# Residue replacements in a minibinder against a Lactobacillus PTS subunit IIA

The target was the PTS sugar transporter subunit IIA of an unclassified Lactobacillus: MRMLLMSHGQMAQAALGSAELIMGKLDNVKAIGLNPDQGPEDLQKEAEEFLDQGTDKETVVAVDVLGGTPSNVVIRLFAKYPDIQVISGVNLPLIIEFANQSMMGQGLNKPQLIAMAKDGIVDVNAKLK

The starting design was a 71-residue minibinder: SEAELQLAKKRLREVIQFAKLTAEGNLKLIQAAVDAGDFKTAARLKADHEDFVREAKALIEKMTKKVKSLQ

Computed backbone of the complex, before any changes:
């Protein structure tokens, strides 16, 4: 199973770097960012280079937000690579859960991946009661 | 084949729905920029959205022709 992270700017690369600080290197995760002066074609080319490697059919593509250029590009990828699983939203718990599933070797559990990402954002003040 | 036709129809429906979700997201980002008084960003996001709509329509048209060719 593989993961492609796509963001405005360097958010995806930073999130992957943080996950790798915790988990060690994640060779099955790629981060690409839309830099200033880049257009959708630049981002699409980088994404296709990763997707065309063809090492695993279970591929998650996570964009930072619905809307904006990364999201606009993923529609093109979805049409060309019909097996990709698309998520909107990237955080450190998402990447850690993906790495855990990858190490367990049981295949992609997308509902659990999303649940763990959501559960990673908590109102700590509410839990102190 | 019938299997090819049904797969092409399914992919077309999915792309249409994904385009709608993305367009809704684009409009939310534009509105947030307007609410913040950042009209330069709002104008840029609107132009990006219009480019996206044009490109999505072209993709959907291509996929629609594929479906028709299999019927």
């Amino acid at each position: 199973m593989r993961m492609l992270l796509m963001s405005h700017g360097q958010m995806a690369q930073a999130a992957l770097g943080s996950a790798e600080l915790i988990m060690g290197k994640l060779d099955n995760v790629k981060a690409i960012g839309l830099n200033p002066d880049q257009g959708p074609e630049d981002l699409q080319k980088e994404a296709e280079e990763f997707l065309d490697q063809g090492t695993d059919k279970e591929t998650v593509v996570a964009v930072d937000v619905l809307g904006g250029t990364p999201s606009n590009v993923v529609i093109r990828l979805f049409a060309k690579y019909p097996d990709i699983q698309v998520i909107s939203g990237v955080n450190l718990p998402l990447i850690i859960e993906f790495a855990n599933q990858s190490m367990m070797g049981q295949g992609l559990n997308k509902p659990q991946l999303i649940a763990m990402a959501k559960d990673g954002i908590v109102d700590v003040n509410a839990k102190l009661k | 084949s019938e299997a090819e036709l049904q797969l092409a129809k399914k992919r077309l429906r999915e792309v249409i729905q994904f385009a709608k979700l993305t367009a809704e997201g684009n409009l939310k980002l534009i509105q947030a920029a307007v609410d913040a008084g950042d009209f330069k960003t709002a104008a840029r996001l609107k132009a990006d959205h219009e480019d996206f709509v044009r490109e999505a329509k072209a993709l959907i048209e291509k996929m629609t022709k594929k479906v028709k060719s299999l019927q």

The site comprised a helical stretch of the target (Thr69, Ser71, Asn72, Val74, Ile75, Arg76, Phe78 and Ala79), flanked by loops carrying Leu66, Gly67 and Gly68 on one side and Pro82 and Asp83 on the other. The binder met it with two helices. All structures and outcomes were computed, and none was measured by experiment. Each round tested a replacement in the incumbent, the best design up to that point.

## 1. Glu55→Lys

Glu55→Lys appeared inconsequential for predicted binding. On the binder's second helix, Glu55 had formed a salt bridge with target Arg76. Lysine placed a like charge beside that arginine but paired with target Glu41, which may have compensated. Binder Thr22 also lost its hydrogen bond to target Ser71. The starting design remained the incumbent.

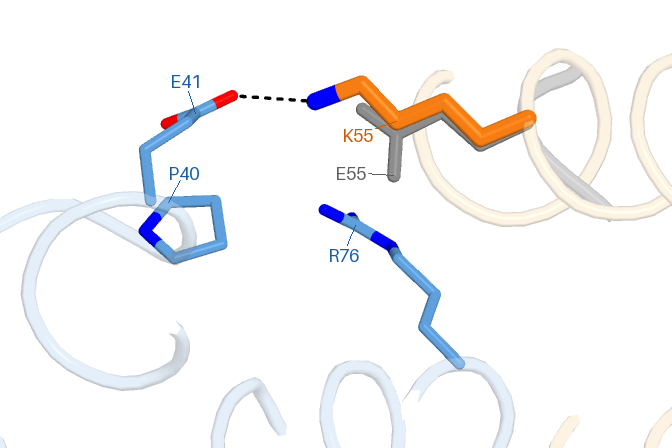
Glu55→Lys is shown with target Pro40, Glu41 and Arg76, the old side chain in gray, the new in orange and the target's residues in blue. Dashes in these pictures mark polar contacts in a single prediction; the text counts only contacts that most of the models share.

## 2. Asp48→Gln

In the Asp48→Gln variant, the modelled interaction was preserved. Aspartate, on the second helix, only grazed target Thr69 and Asn72, and the longer, neutral glutamine did no more. The incumbent stood.

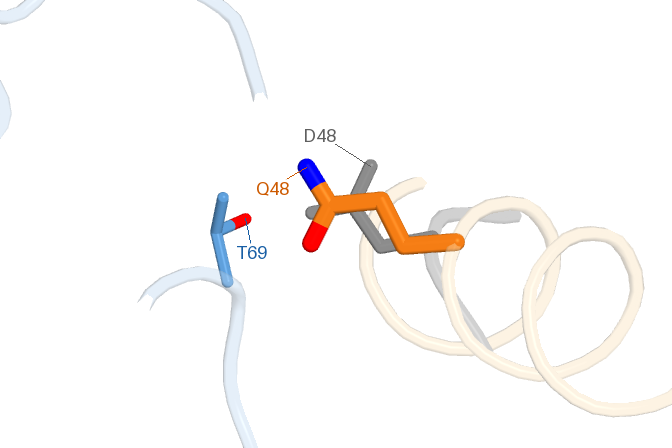
Asp48→Gln is shown beside target Thr69.

## 3. Phe52→Arg

When introduced into the second helix, Phe52→Arg impaired predicted binding and was dropped. The ring had rested on target Asn72 and Ile75. Arginine gained a backbone hydrogen bond with Asn72 but left Ile75, while binder Asn26 lost its bond to Asn72. A charged group was probably a poor substitute for nonpolar cover over the isoleucine.

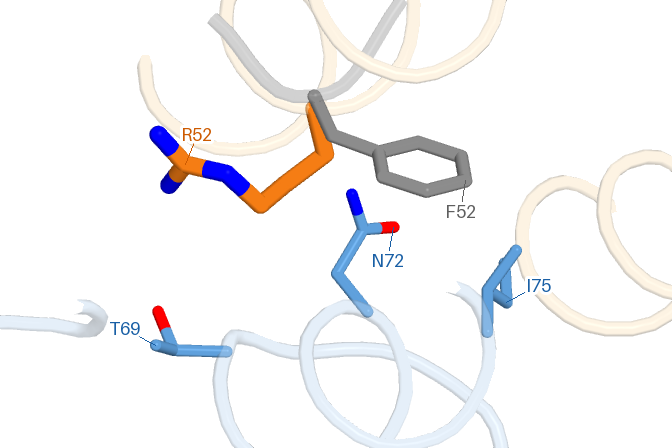
Phe52→Arg is shown with target Thr69, Asn72 and Ile75.

## 4. Asp48→Lys

The computed verdict on Asp48→Lys was that binding worsened, so aspartate stayed. Lysine brushed target Thr69 and no longer reached Asn72. So small a change in contacts explained little, although the reversed charge may have been unfavorable.

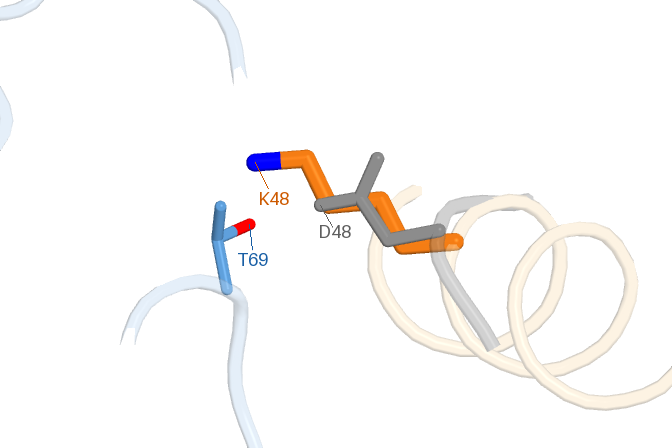
Asp48→Lys is shown beside target Thr69.

## 5. Asp48→Glu

Given Asp48→Glu, the variant was expected to surpass the incumbent by a wide margin, and it took its place. One extra methylene turned a glancing contact into a hydrogen bond with target Thr69. Since glutamine had not helped, reach and a carboxylate were apparently needed together.

Elsewhere, binder Arg11 gained a salt bridge with target Asp83, and binder Leu21 and Ala56 settled against target Leu66 and Ile75, respectively. Binder Glu14 left target Phe78.

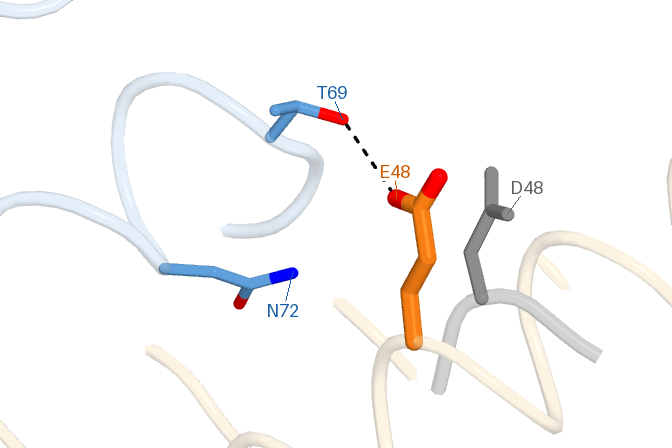
Asp48→Glu is shown with target Thr69 and Asn72.

## 6. Asn26→Glu

Asn26→Glu probably left the binder holding the target far less tightly in the model, and was discarded. From the first helix, asparagine had hydrogen-bonded to target Asn72 and the Gly68 backbone. Glutamate kept the Gly68 bond and pressed against Gly67, but lost Asn72. The Arg11 salt bridge and Leu21 packing also disappeared, suggesting that a larger residue beside this loop displaced the helix.

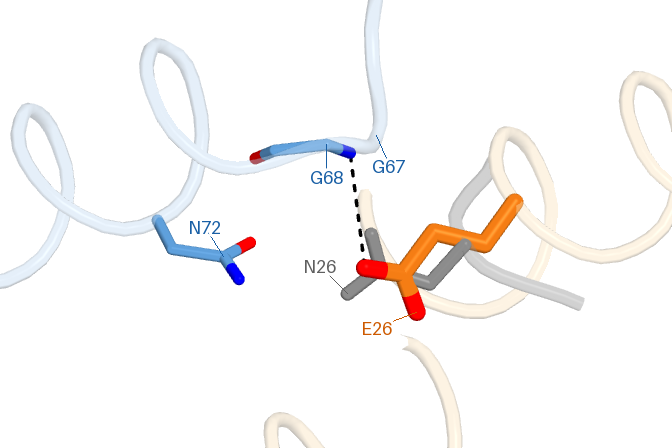
Asn26→Glu is shown with target Gly67, Gly68 and Asn72.

## 7. Glu55→Pro

Glu55→Pro appeared highly detrimental to predicted binding and was not kept. The salt bridge with target Arg76 dwindled to a faint touch, and neighboring Ala56 came away from target Ile75. Proline lacks a backbone NH and probably distorted the second helix as well.

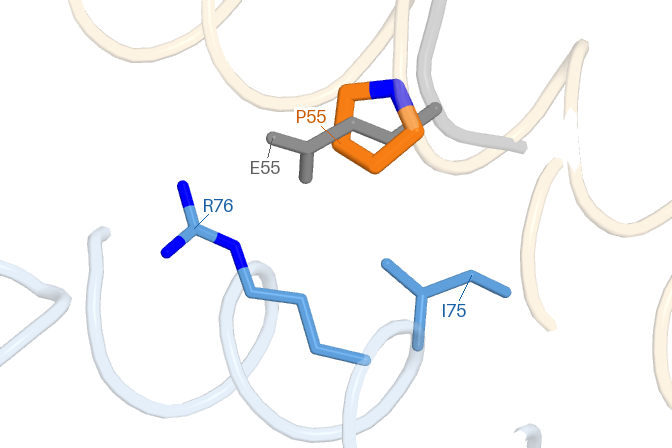
Glu55→Pro is shown with target Ile75 and Arg76.

## 8. Phe52→Thr

In the Phe52→Thr variant, the computed interaction was weakened, so phenylalanine stayed. Threonine still met target Asn72, but positions 52, 56 and 59 of the binder all lost target Ile75. New contacts from binder Thr22 to Ile75, and from Glu48 to target Thr69 and Asn72, evidently did not compensate. As with arginine, the ring's nonpolar surface seemed to be missed.

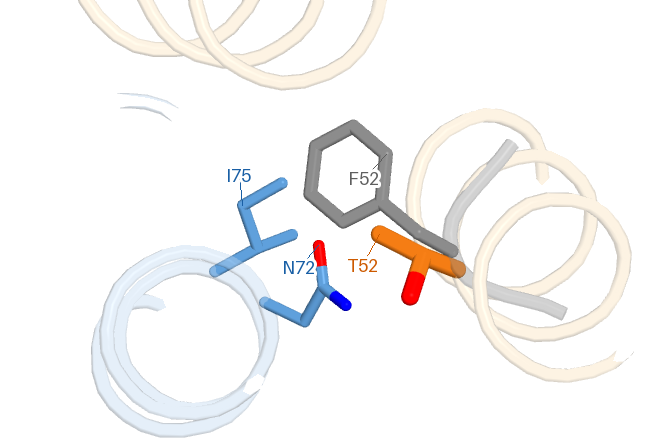
Phe52→Thr is shown with target Asn72 and Ile75.

## 9. Leu59→Val

When introduced into the second helix, Leu59→Val severely impaired predicted binding and was set aside. Valine touched target Ile75 and Ala79 just as leucine had, but binder Glu48 lost its bond to target Thr69. The local contacts did not explain so large a loss; valine's shorter reach and lower helix propensity may have contributed.

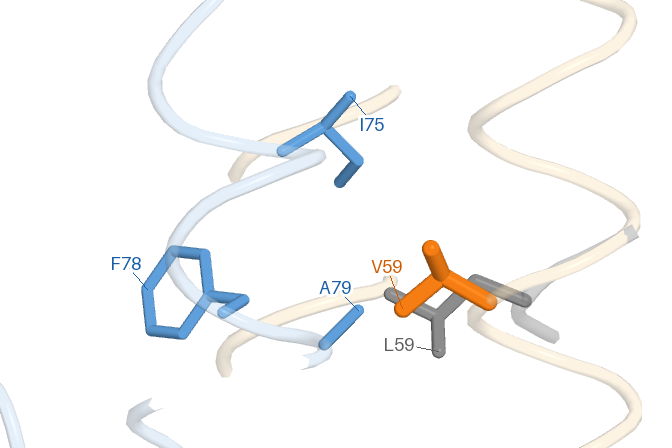
Leu59→Val is shown with target Ile75, Phe78 and Ala79.

## 10. Thr22→Asn

For Thr22→Asn, the computed verdict was improved binding, and the variant, which retained Glu48, became the incumbent. On the first helix, threonine had lain against target Ser71 and Asn72 but hydrogen-bonded only to Ser71. Asparagine bonded to both and to the Gly67 backbone. Its amide, able to donate and accept hydrogen bonds, seemed well matched to this polar junction of loop and helix.

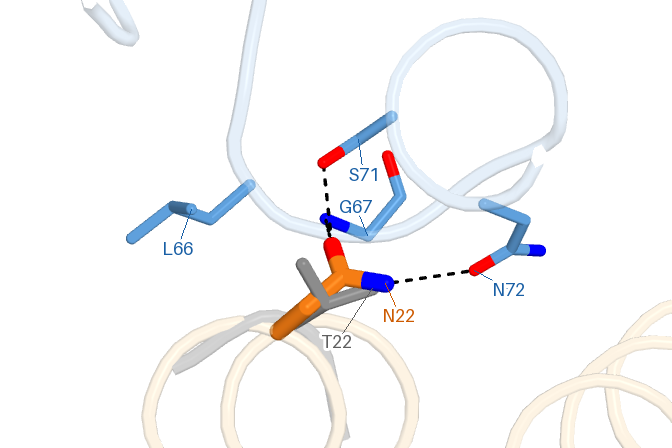
Thr22→Asn is shown with target Leu66, Gly67, Ser71 and Asn72.

## 11. Glu55→Lys

Given Glu55→Lys, now alongside Glu48 and Asn22, the variant was expected to fall short of the incumbent and was not adopted. Lysine again traded the salt bridge with target Arg76 for a nearby like charge, this time without pairing with Glu41. That may explain the difference from round 1, even though binder Asp51 took up a salt bridge with Arg76.

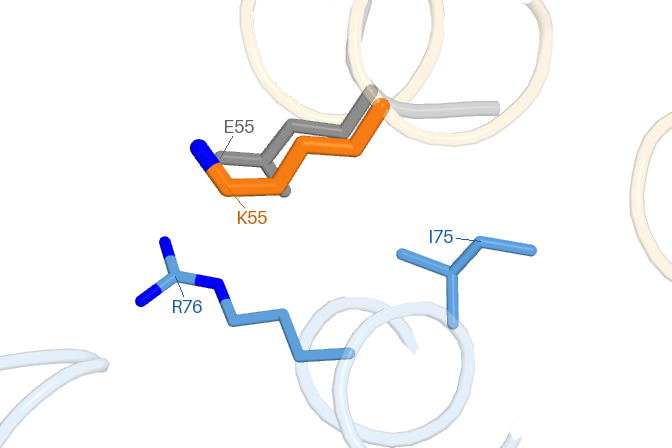
Glu55→Lys is shown with target Ile75 and Arg76.

## 12. Phe18→Tyr

Phe18→Tyr probably loosened binding in the model, and the incumbent stood. This first-helix ring still lay on target Val74, Ile75 and Phe78, and its new hydroxyl bonded to the side chain and backbone of Ser71. However, binder Val15 and Ala56 lost their packing and Glu48 its bond to target Thr69. Accommodating the hydroxyl may have cost more than it returned.

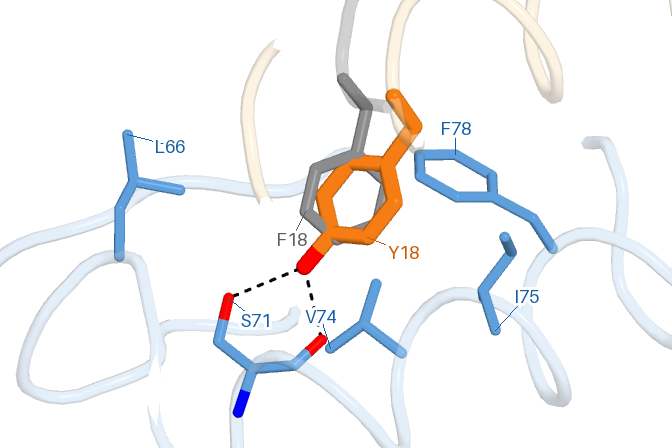
Phe18→Tyr is shown with target Leu66, Ser71, Val74, Ile75 and Phe78.

## 13. Asn22→Leu

Asn22→Leu appeared very damaging to predicted binding, so asparagine was retained. Leucine leaned on target Ser71 and Ile75 but could not reproduce the hydrogen bonds to Gly67, Ser71 and Asn72. Binder Phe52 and Ala56 also lost Ile75, and Arg11 exchanged target Asp83 for Phe78. With the two side chains similar in size, polarity was probably what mattered.

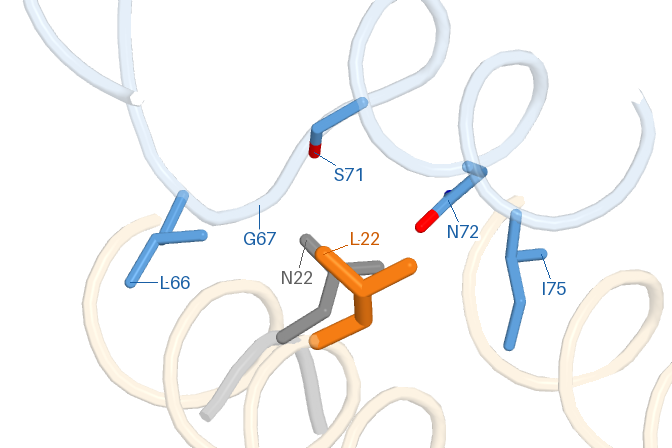
Asn22→Leu is shown with target Leu66, Gly67, Ser71, Asn72 and Ile75.

## 14. Val15→Ala

In the Val15→Ala variant, the modelled interaction was weakened, and valine was kept. From the first helix it had reached target Phe78, whereas alanine made no lasting contact. A lone methyl was presumably too short to cover the ring.

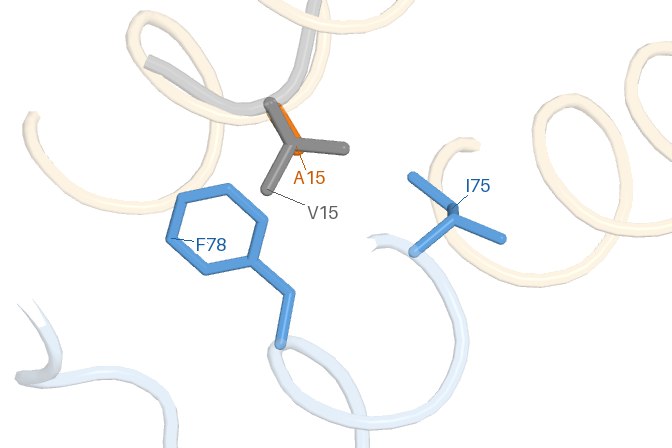
Val15→Ala is shown with target Ile75 and Phe78.

## 15. Leu59→Tyr

When introduced into the incumbent, Leu59→Tyr impaired predicted binding and was dropped. Leucine had spanned target Ile75, Phe78 and Ala79. Tyrosine added a hydrogen bond to the Phe78 backbone but gave up Ile75, and binder Val15 lost Phe78. Taken with valine, this suggested a close fit to leucine's shape.

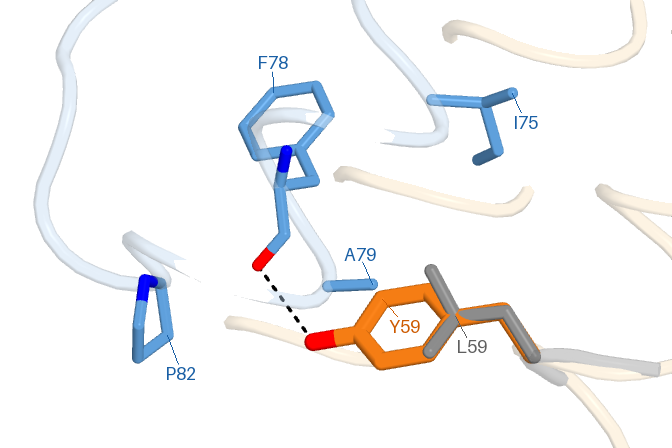
Leu59→Tyr is shown with target Ile75, Phe78, Ala79 and Pro82.

## 16. Asn26→Ser

The computed verdict on Asn26→Ser was that binding held steady, leaving the incumbent in place. Serine only skimmed target Leu66, Gly67 and Asn72, and binder Leu21 slipped off Leu66. Asparagine's hydrogen bonds to Gly68 and Asn72 therefore seemed dispensable when the replacement was small.

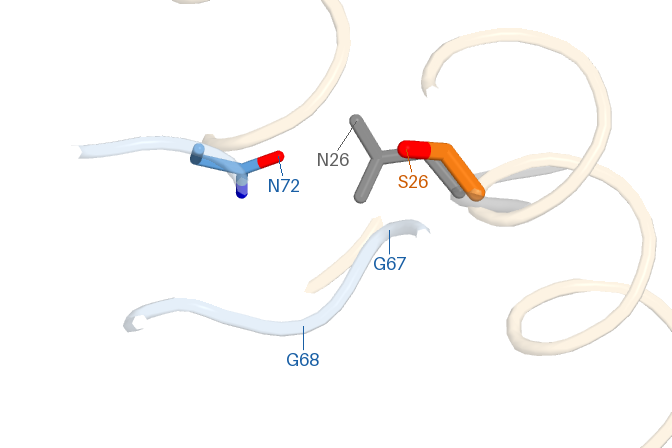
Asn26→Ser is shown with target Gly67, Gly68 and Asn72.

## 17. Asn26→His

Given Asn26→His, the variant was expected to fall far short of the incumbent and was discarded. Histidine kept a bond to target Asn72 and pressed on it and Gly67, but the Gly68 bond was lost, as was the bond from binder Glu48 to target Thr69. Because serine was tolerated while glutamate and histidine were not, crowding seemed a likelier cause than lost hydrogen bonds.

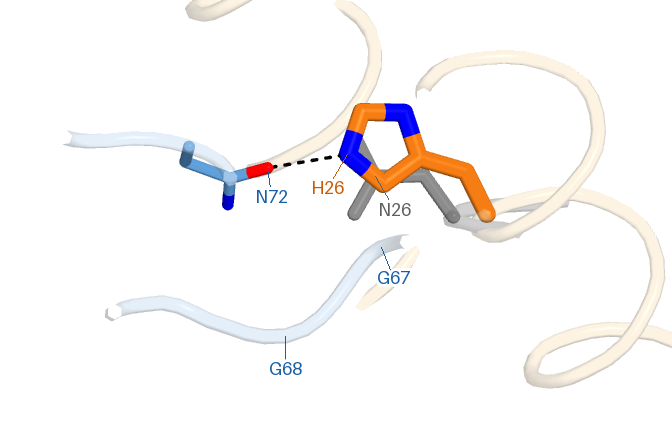
Asn26→His is shown with target Gly67, Gly68 and Asn72.

## The resulting design and the preferences of the site

The best design was that of round 10, carrying Asp48→Glu and Thr22→Asn: SEAELQLAKKRLREVIQFAKLNAEGNLKLIQAAVDAGDFKTAARLKAEHEDFVREAKALIEKMTKKVKSLQ

Its interface was modelled with confidence, and it was predicted to bind far better than the starting design.

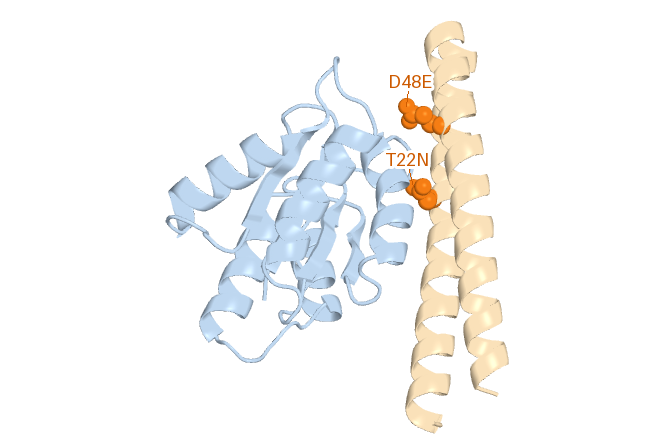
The final complex is shown with the target in pale blue, the binder in pale orange and the side chains that differ from the start as orange spheres.

The predictions favored nonpolar cover over target Val74, Ile75, Phe78 and Ala79, supplied by binder Val15, Phe18, Phe52 and Leu59. Around target Gly67 to Asn72, they favored polar groups of the right length: asparagine at binder position 22, glutamate at 48, and a compact asparagine or serine at 26. Glu55 opposite target Arg76 was preferred in the improved binder. Binder Arg11 paired with target Asp83 at the edge, although that position was never varied.

The predictions disfavored smaller side chains at binder positions 15, 52 and 59, tyrosine at 18 or 59, leucine at 22, larger residues at 26, and proline at 55. Positive charge at 48 or 52, and at 55 in the improved binder, was also unfavorable. New hydrogen bonds were favored where the surrounding nonpolar packing survived.